# Fitting a nanobody to a cyclophilin-like domain

How does a binder grip a surface where oily side chains sit among charged ones? Covering aromatic rings and hydrocarbon is usually favorable, but stripping water from a carboxylate or a backbone amide is costly unless a new polar partner takes its place. This site on the cyclophilin-like domain-containing protein of Limosilactobacillus fermentum poses that problem, with tryptophans, tyrosines and acidic residues spread over its strands and loops.

Target sequence: MKLEFNGHQYQVSLTDNATVKDIVANLPLKLTLKRYDDHEFPGELPFTPQKSEGTSTIKTGHLYYWDGWNSFVLNYKDMNIALYKVIELGVVDQPDELTRVLTEGSDTIPVTLTN

Starting nanobody (VHH): EVQLLESGGGLVQAGDSLRLSCAASGRGFRPYAMGWFRQAPGKEREFVAAIIVHKGITYYADSVKGRFTISRDNAKNTVYLQMNSLKPEDTAIYYCAALVDSDVDDFEDESEYHYWGQGTQVTVSS

This is the structural model for those sequences.
């Protein structure tokens, strides 16, 4: 899967789960992501994917789904969460470059996801 | 560490309006729902209102329906309680609370809420 925004392109190594299969089946996707809590860019999906087993460890450059907001999440800082779980979708090929771009960039980004 | 901070409490007269705010601070806060509870002197803490952050669906205790309105900001980290037509029986400490478990469906049950504020006093004189 390819992640593209504001002239930046990243290859995503996808996690093998049912949530990812549903997301891939709905590509291409155009999403508006908004910076939240200074570690992530969530944006609502236009469909509800099937849930999968979650994780409490959030990693830099990884992509997640959270059913509480029906959100695709682009994460740029490591974090451990105590009270909820997110579903891993994959990891970008240049996590440090993505972190720099997201940290220095706008608070709202239009993102395109493609095969 | 996540912290909830209530503001906007005070002393008002019966029939007046007051707006409470609850702001979250700290990292890792992803509320599924936010709510307000209150505790009058000598009484148990009781449910007032809740909102599902994503869908904006609201719930109210019968005693406040039509008088109180819960709302949230677009950033999903602040909740408000607009209190109109206040009565002396609304006198209480008002607590903001948040829950993060998206499988919860009983928003009136205080045991489902993971984060709690310190409270703000509302006093309504006759």
């Amino acid at each position: 899967m390819k992640l593209e925004f504001n002239g930046h392109q990243y290859q995503v190594s996808l996690t093998d789960n049912a949530t990812v299969k549903d997301i891939v089946a709905n590509l291409p996707l155009k999403l508006t992501l908004k910076r939240y809590d200074d570690h992530e860019f969530p944006g609502e999906l236009p469909f509800t994917p099937q849930k999968s087993e979650g994780t409490s460890t959030i990693k830099t450059g990884h992509l997640y789904y959270w059913d509480g907001w029906n959100s695709f999440v682009l994460n740029y800082k490591d974090m451990n969460i105590a009270l909820y779980k997110v579903i891993e979708l994959g990891v970008v090929d240049q996590p440090d470059e993505l972190t720099r771009v997201l940290t220095e960039g706008s608070d709202t980004i239009p993102v395109t996801l493609t095969n | 560490e996540v912290q909830l901070l209530e503001s906007g409490g005070g002393l008002v007269q019966a029939g007046d309006s007051l707006r409470l705010s609850c702001a979250a601070s700290g990292r890792g806060f992803r509320p599924y729902a936010m709510g307000w509870f209150r505790q009058a002197p000598g009484k148990e803490r009781e449910f007032v209102a809740a909102i599902i952050v994503h869908k904006g669906i609201t719930y109210y205790a019968d005693s406040v329906k039509g008088r109180f309105t819960i709302s949230r900001d677009n950033a999903k980290n602040t909740v408000y309680l607009q209190m109109n037509s206040l009565k002396p029986e609304d006198t209480a400490i008002y607590y903001c609370a948040a829950l993060v478990d998206s499988d919860v469906d009983d928003f009136e049950d205080e045991s489902e809420y993971h984060y709690w504020g310190q409270g703000t006093q509302v006093t309504v004189s006759s």

All structures and binding effects described here come from computational prediction, and none from measurements at the bench. Residues are numbered sequentially along each chain, without an antibody numbering scheme.

At the start, the binder's CDR1 loop makes backbone hydrogen bonds to target Y36, D37 and W69, and its R30 forms a salt bridge with target E40. In CDR2, H54 meets target E44 and W69. In CDR3, V100, H114 and Y115 gather around target L83. A script picks the changes, and each variant is built on and compared with the current lead, the best design so far.

## 1. Y115L

With Y115L in CDR3, predicted binding is sharply reduced. The tyrosine rests against target L83, whereas the leucine variant cannot be placed reliably on the target. Leucine is hydrophobic too, so the result suggests that the reach or flat face of a ring matters here. The starting design remains the current lead.

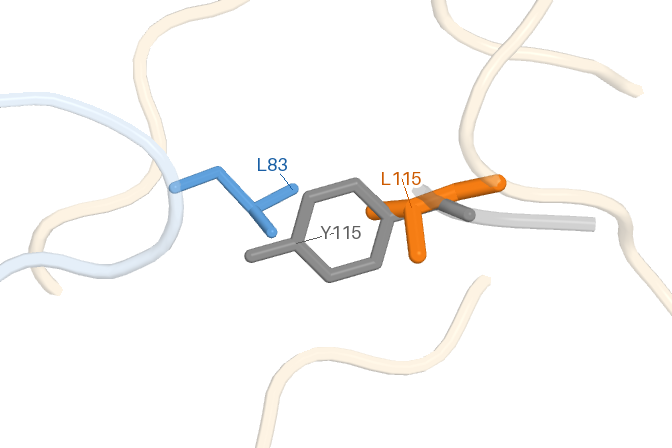
Y115L beside target L83, with the old side chain in gray, the new one in orange and the target in blue. Dashes in these pictures mark polar contacts in a single prediction; the text follows the consensus of the predictions, so the two can differ.

## 2. Y115W

Y115W improves predicted binding and becomes the current lead. Tryptophan keeps the contact with target L83, and its broader ring plausibly covers that side chain better. Elsewhere, binder R30 gains a hydrogen bond to target Y84 and binder V100 reaches target W66, while binder R27 leaves target M79.

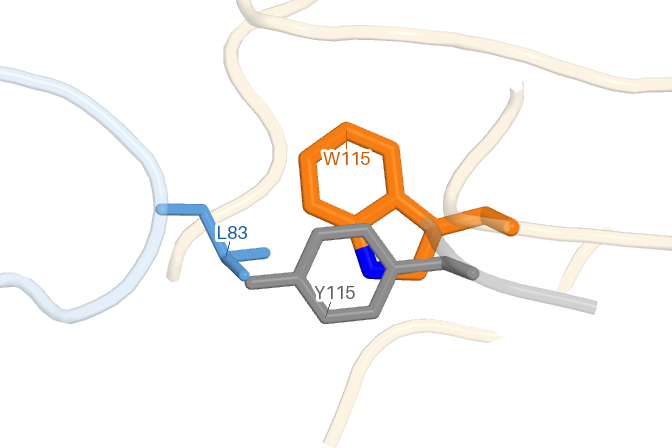
Y115W next to target L83.

## 3. P31F

Predicted binding is greatly reduced by P31F in CDR1. The proline's backbone hydrogen-bonds to target W69, but with phenylalanine no dependable complex emerges. The large, rigid ring may be hard to accommodate beside the target's tryptophans. The current lead keeps P31.

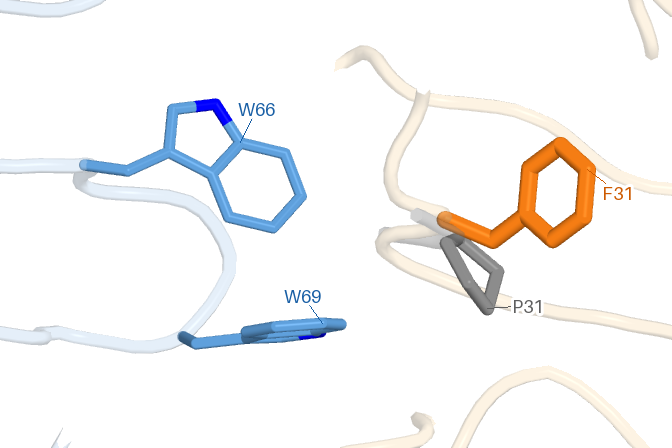
P31F with target W66 and W69.

## 4. G26L/F29R/V100N/D103G

The combination G26L/F29R/V100N/D103G strongly reduces predicted binding and is dropped. In the current lead, G26 has no steady partner, the F29 backbone bonds to target Y36, and V100 lies against target W66, L83 and Y84. Binder D103 pairs with target K51, though it also sits near the like-charged target D67.

The variant has no trustworthy bound arrangement. Making hydrophobic positions polar and deleting a salt bridge could both hurt, but the effects cannot be separated.

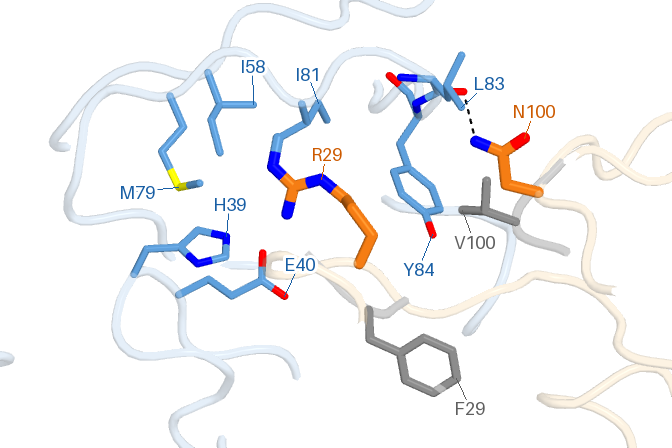
F29R and V100N among target H39, E40, I58, M79, I81, L83 and Y84.

## 5. G26R/R27S/G28L/V100G

For G26R/R27S/G28L/V100G, predicted binding is again much reduced, so the current lead stands. Before the changes, binder R27 forms a salt bridge with target D37 and bonds to its backbone, despite the positive target K77 nearby. The binder's G28 backbone also bonds to D37.

Serine cannot keep the salt bridge, and glycine at 100 has no side chain to offer target W66, L83 and Y84. The new complex is too uncertain to show which change matters most.

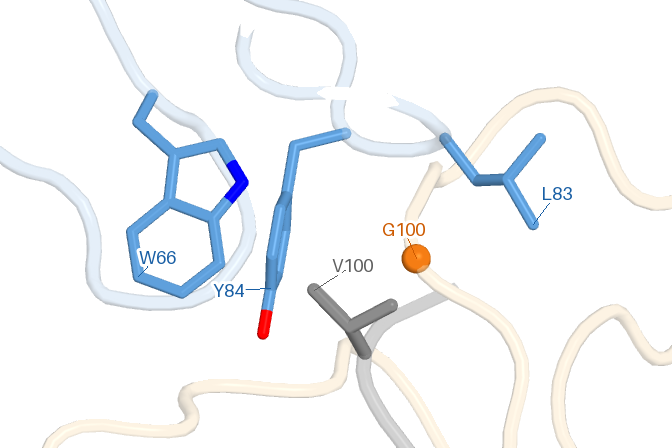
V100G with target W66, L83 and Y84.

## 6. P31R

P31R reduces predicted binding. In place of proline's backbone bond to target W69, arginine lies against target Y36, W66, W69 and Y84, hydrogen-bonds to Y84 and forms a salt bridge with E40.

However, the binder shifts. Its R30 loses its own bridge to target E40, and its G28 and F29 lose their backbone bonds to target D37 and Y36. The new contacts apparently do not repay those they displace, and the change is not kept.

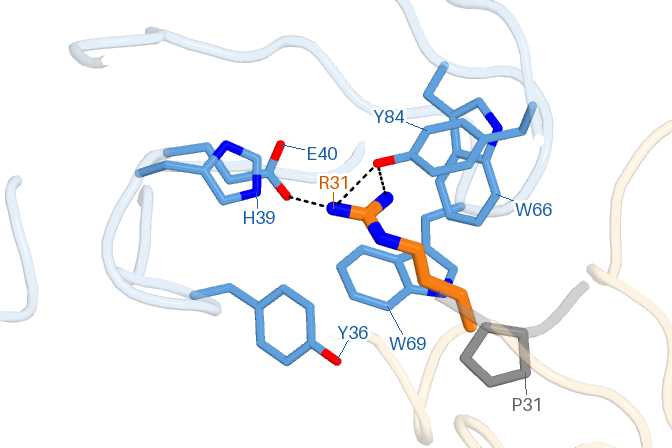
P31R among target Y36, H39, E40, W66, W69 and Y84.

## 7. G26A/R27L/R30G/P31I

With G26A/R27L/R30G/P31I, all in CDR1, predicted binding is improved, making this the current lead. Binder A26 now touches target Y36 and D37. Position 27 trades its salt bridge for backbone bonds to target Y36 and Y84, and leans against Y84. G30 gives up arginine's bridge to target E40 and its aromatic contacts, but bonds to Y84 through the backbone. I31 retains the backbone bond to target W69.

Unchanged binder residues respond too. G28 gains a backbone bond to target H39, F29 exchanges its bond to target Y36 for contact with E40 and I58, and V100 leaves target W66. The loop seems to settle into a closer fit, though no single change can take the credit.

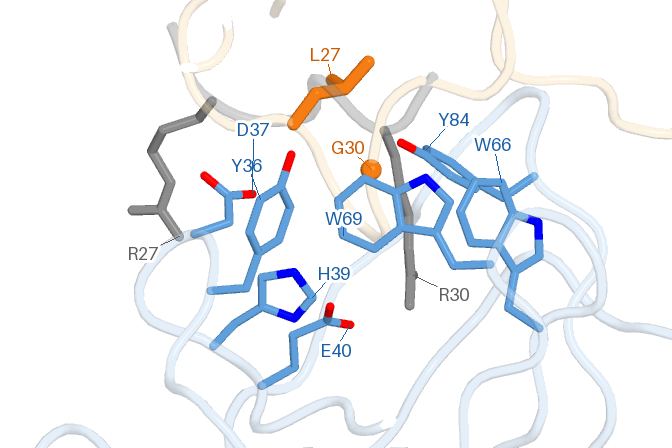
R30G and R27L with target Y36, D37, H39, E40, W66, W69 and Y84.

## 8. A26G

The reversion A26G reduces predicted binding, so alanine stays. Alanine contacts target Y36 and D37, while glycine only grazes D37. Backbone bonds from binder L27 to target Y84 and from binder G28 to target D37 also disappear, although the binder's framework K76 gains contact with target W69. The methyl group probably helps both by filling space and by steadying the loop.

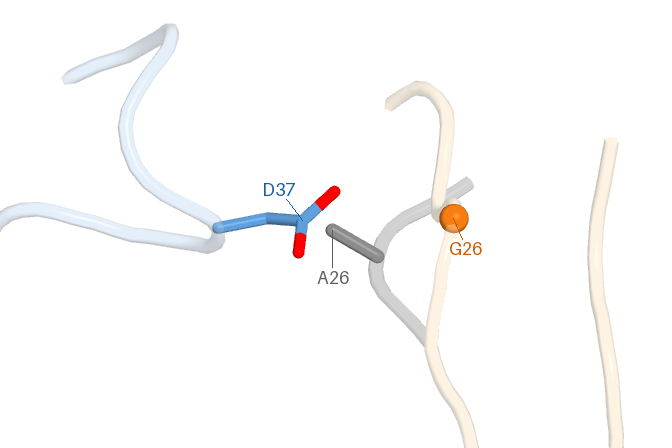
A26G near target D37, with the old binder overlaid on the new pose.

## 9. F29V

F29V leaves predicted binding severely reduced and is discarded. In the current lead, the phenylalanine nestles among target H39, E40, I58, Y64, W66, V73, I81, Y84 and V86, with its backbone bonded to Y84. The valine variant finds no convincing placement, most likely because its short side chain cannot fill this largely hydrophobic pocket.

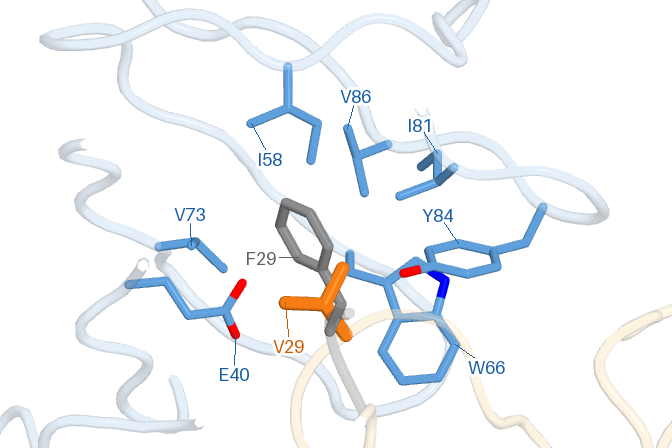
F29V amid target E40, I58, W66, V73, I81, Y84 and V86.

## 10. L27S

Predicted binding is essentially unchanged by L27S. Leucine's contact with target Y84 and its backbone bonds to Y36 and Y84 give way to a hydrogen bond with target D37. Binder D103 also gains a salt bridge with target K85. The gains and losses appear to balance, and the current lead keeps leucine.

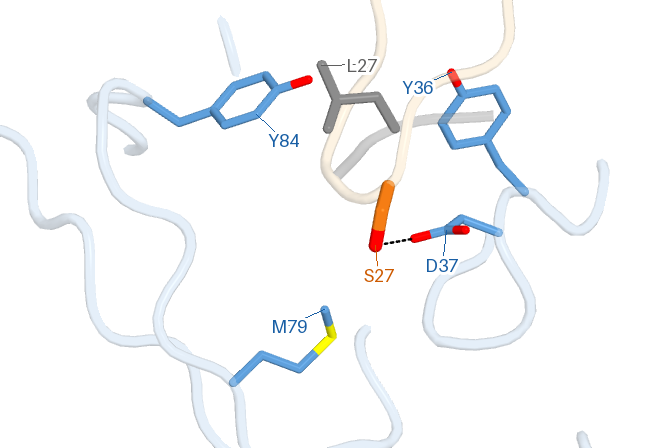
L27S with target Y36, D37, M79 and Y84.

## 11. L27V

L27V improves predicted binding and is carried into the current lead. Valine preserves the backbone bonds to target Y36 and Y84 without leucine's packing against Y84, and binder K76 gains contact with target W69. These contacts do not fully explain the result. One possibility is that valine, which branches close to the backbone, favors an extended shape suited to those bonds.

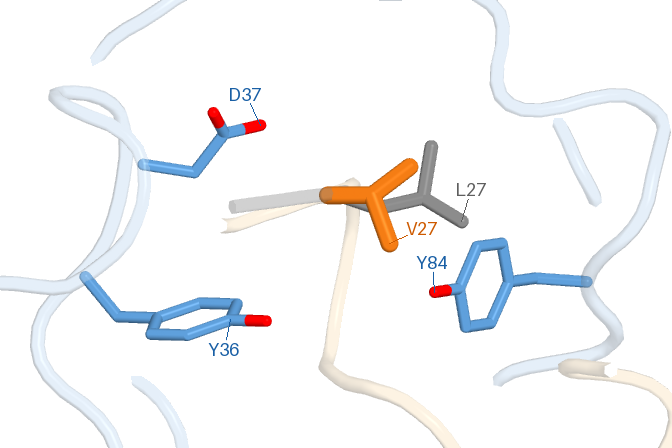
L27V beside target Y36, D37 and Y84.

## 12. G30L

With G30L, predicted binding is drastically reduced, and glycine stays. G30 bonds through its backbone to target Y84, while the leucine variant yields no reliable complex. Earlier leads accommodate arginine here, so any crowding is probably specific to the loop's arrangement since variant 7.

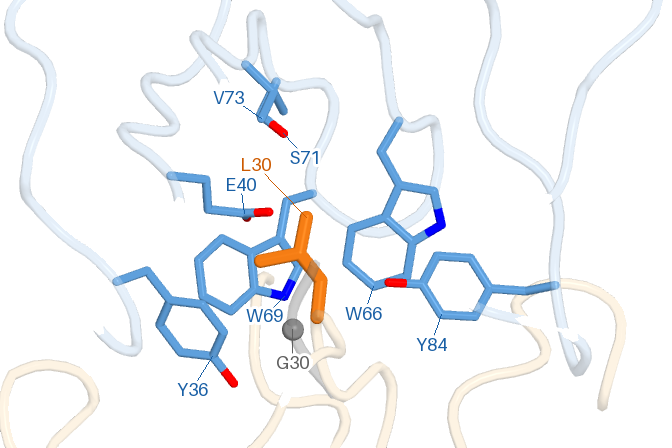
G30L among target Y36, E40, W66, W69, S71, V73 and Y84.

## 13. G30A

G30A also reduces predicted binding sharply and is not kept. Adding just a methyl group where the backbone meets target Y84 makes the binder's placement uncertain. The rearranged loop may have no spare room here, or it may need backbone angles that only glycine adopts easily.

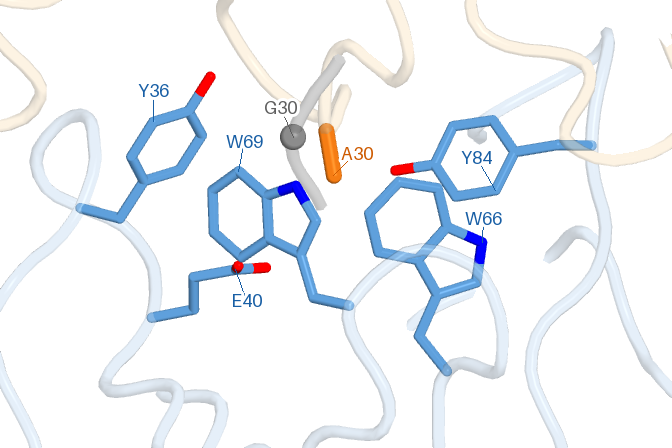
G30A with target Y36, E40, W66, W69 and Y84.

## 14. G28H

G28H greatly reduces predicted binding, leaving the current lead in place. Glycine's backbone bonds to target D37 and H39 are replaced by histidine contacts with target M79 and I81. Binder V27 switches its backbone bonding from target Y36 and Y84 to D37, and binder F29 loses target H39. A side chain here seems to push the neighboring residues out of register.

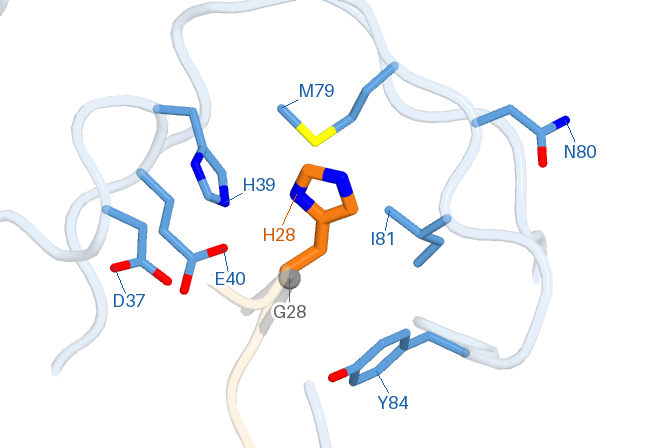
G28H with target D37, H39, E40, M79, N80, I81 and Y84.

## 15. D101E

After D101E in CDR3, predicted binding is about the same. Aspartate only brushes target L83, whereas the longer glutamate rests against it. Meanwhile, binder D103 loses both its salt bridge with target K51 and its unfavorable closeness to target D67. These effects may cancel, and the current lead keeps D101.

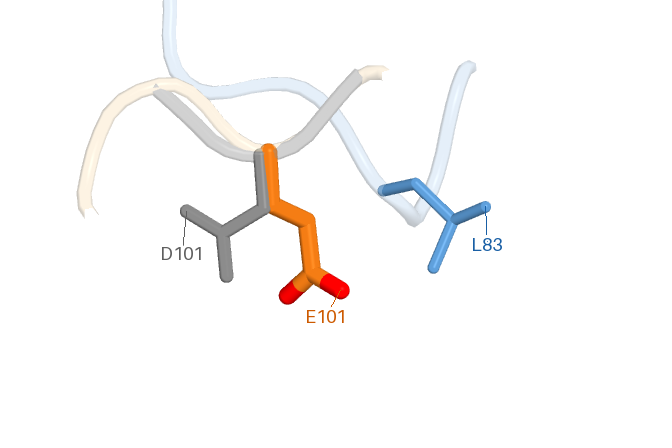
D101E beside target L83.

## The final design

The best design is variant 11, which carries G26A/R27V/R30G/P31I/Y115W relative to the start. Its predicted binding is greatly improved over the starting nanobody, and its interface is modelled with confidence.

Final sequence: EVQLLESGGGLVQAGDSLRLSCAASAVGFGIYAMGWFRQAPGKEREFVAAIIVHKGITYYADSVKGRFTISRDNAKNTVYLQMNSLKPEDTAIYYCAALVDSDVDDFEDESEYHWWGQGTQVTVSS

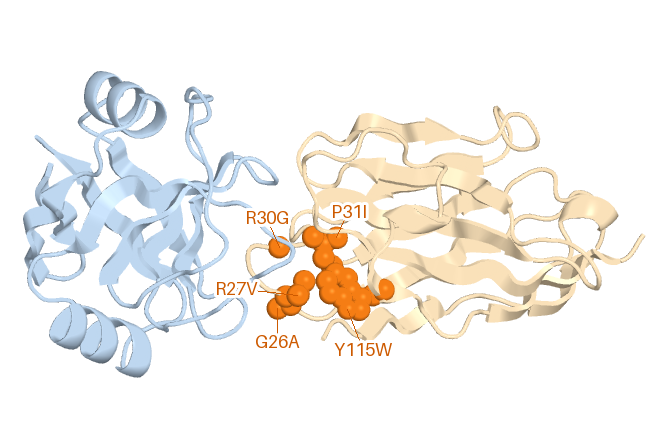
The whole final complex, with the target in pale blue, the binder in pale orange and side chains that differ from the start as orange spheres.

## What this target wants

The predictions favor a CDR1 that bonds through its backbone to target Y36, D37, H39, W69 and Y84 while seating binder F29 in the pocket around target I58, W66, V73 and I81. In that arrangement, they prefer glycine on both sides of the phenylalanine, alanine over glycine at 26, and valine over leucine or serine at 27. Isoleucine fits at 31, though it is never tested alone.

In CDR3, they favor a large aromatic at 115, joining binder V100 and H114 around target L83. Binder H54, S102 and D103 supply polar contacts to target E44, D67 and K51, respectively, but their individual value is untested.

The changes to avoid, on these predictions, are shrinking F29, adding side chains at 28 or 30 in the final loop, and replacing the ring at 115 with leucine. Phenylalanine and arginine at 31 are also disfavored, at least in the original loop. Across this site, new side-chain contacts look like a poor trade when they disrupt CDR1's wider network of backbone hydrogen bonds.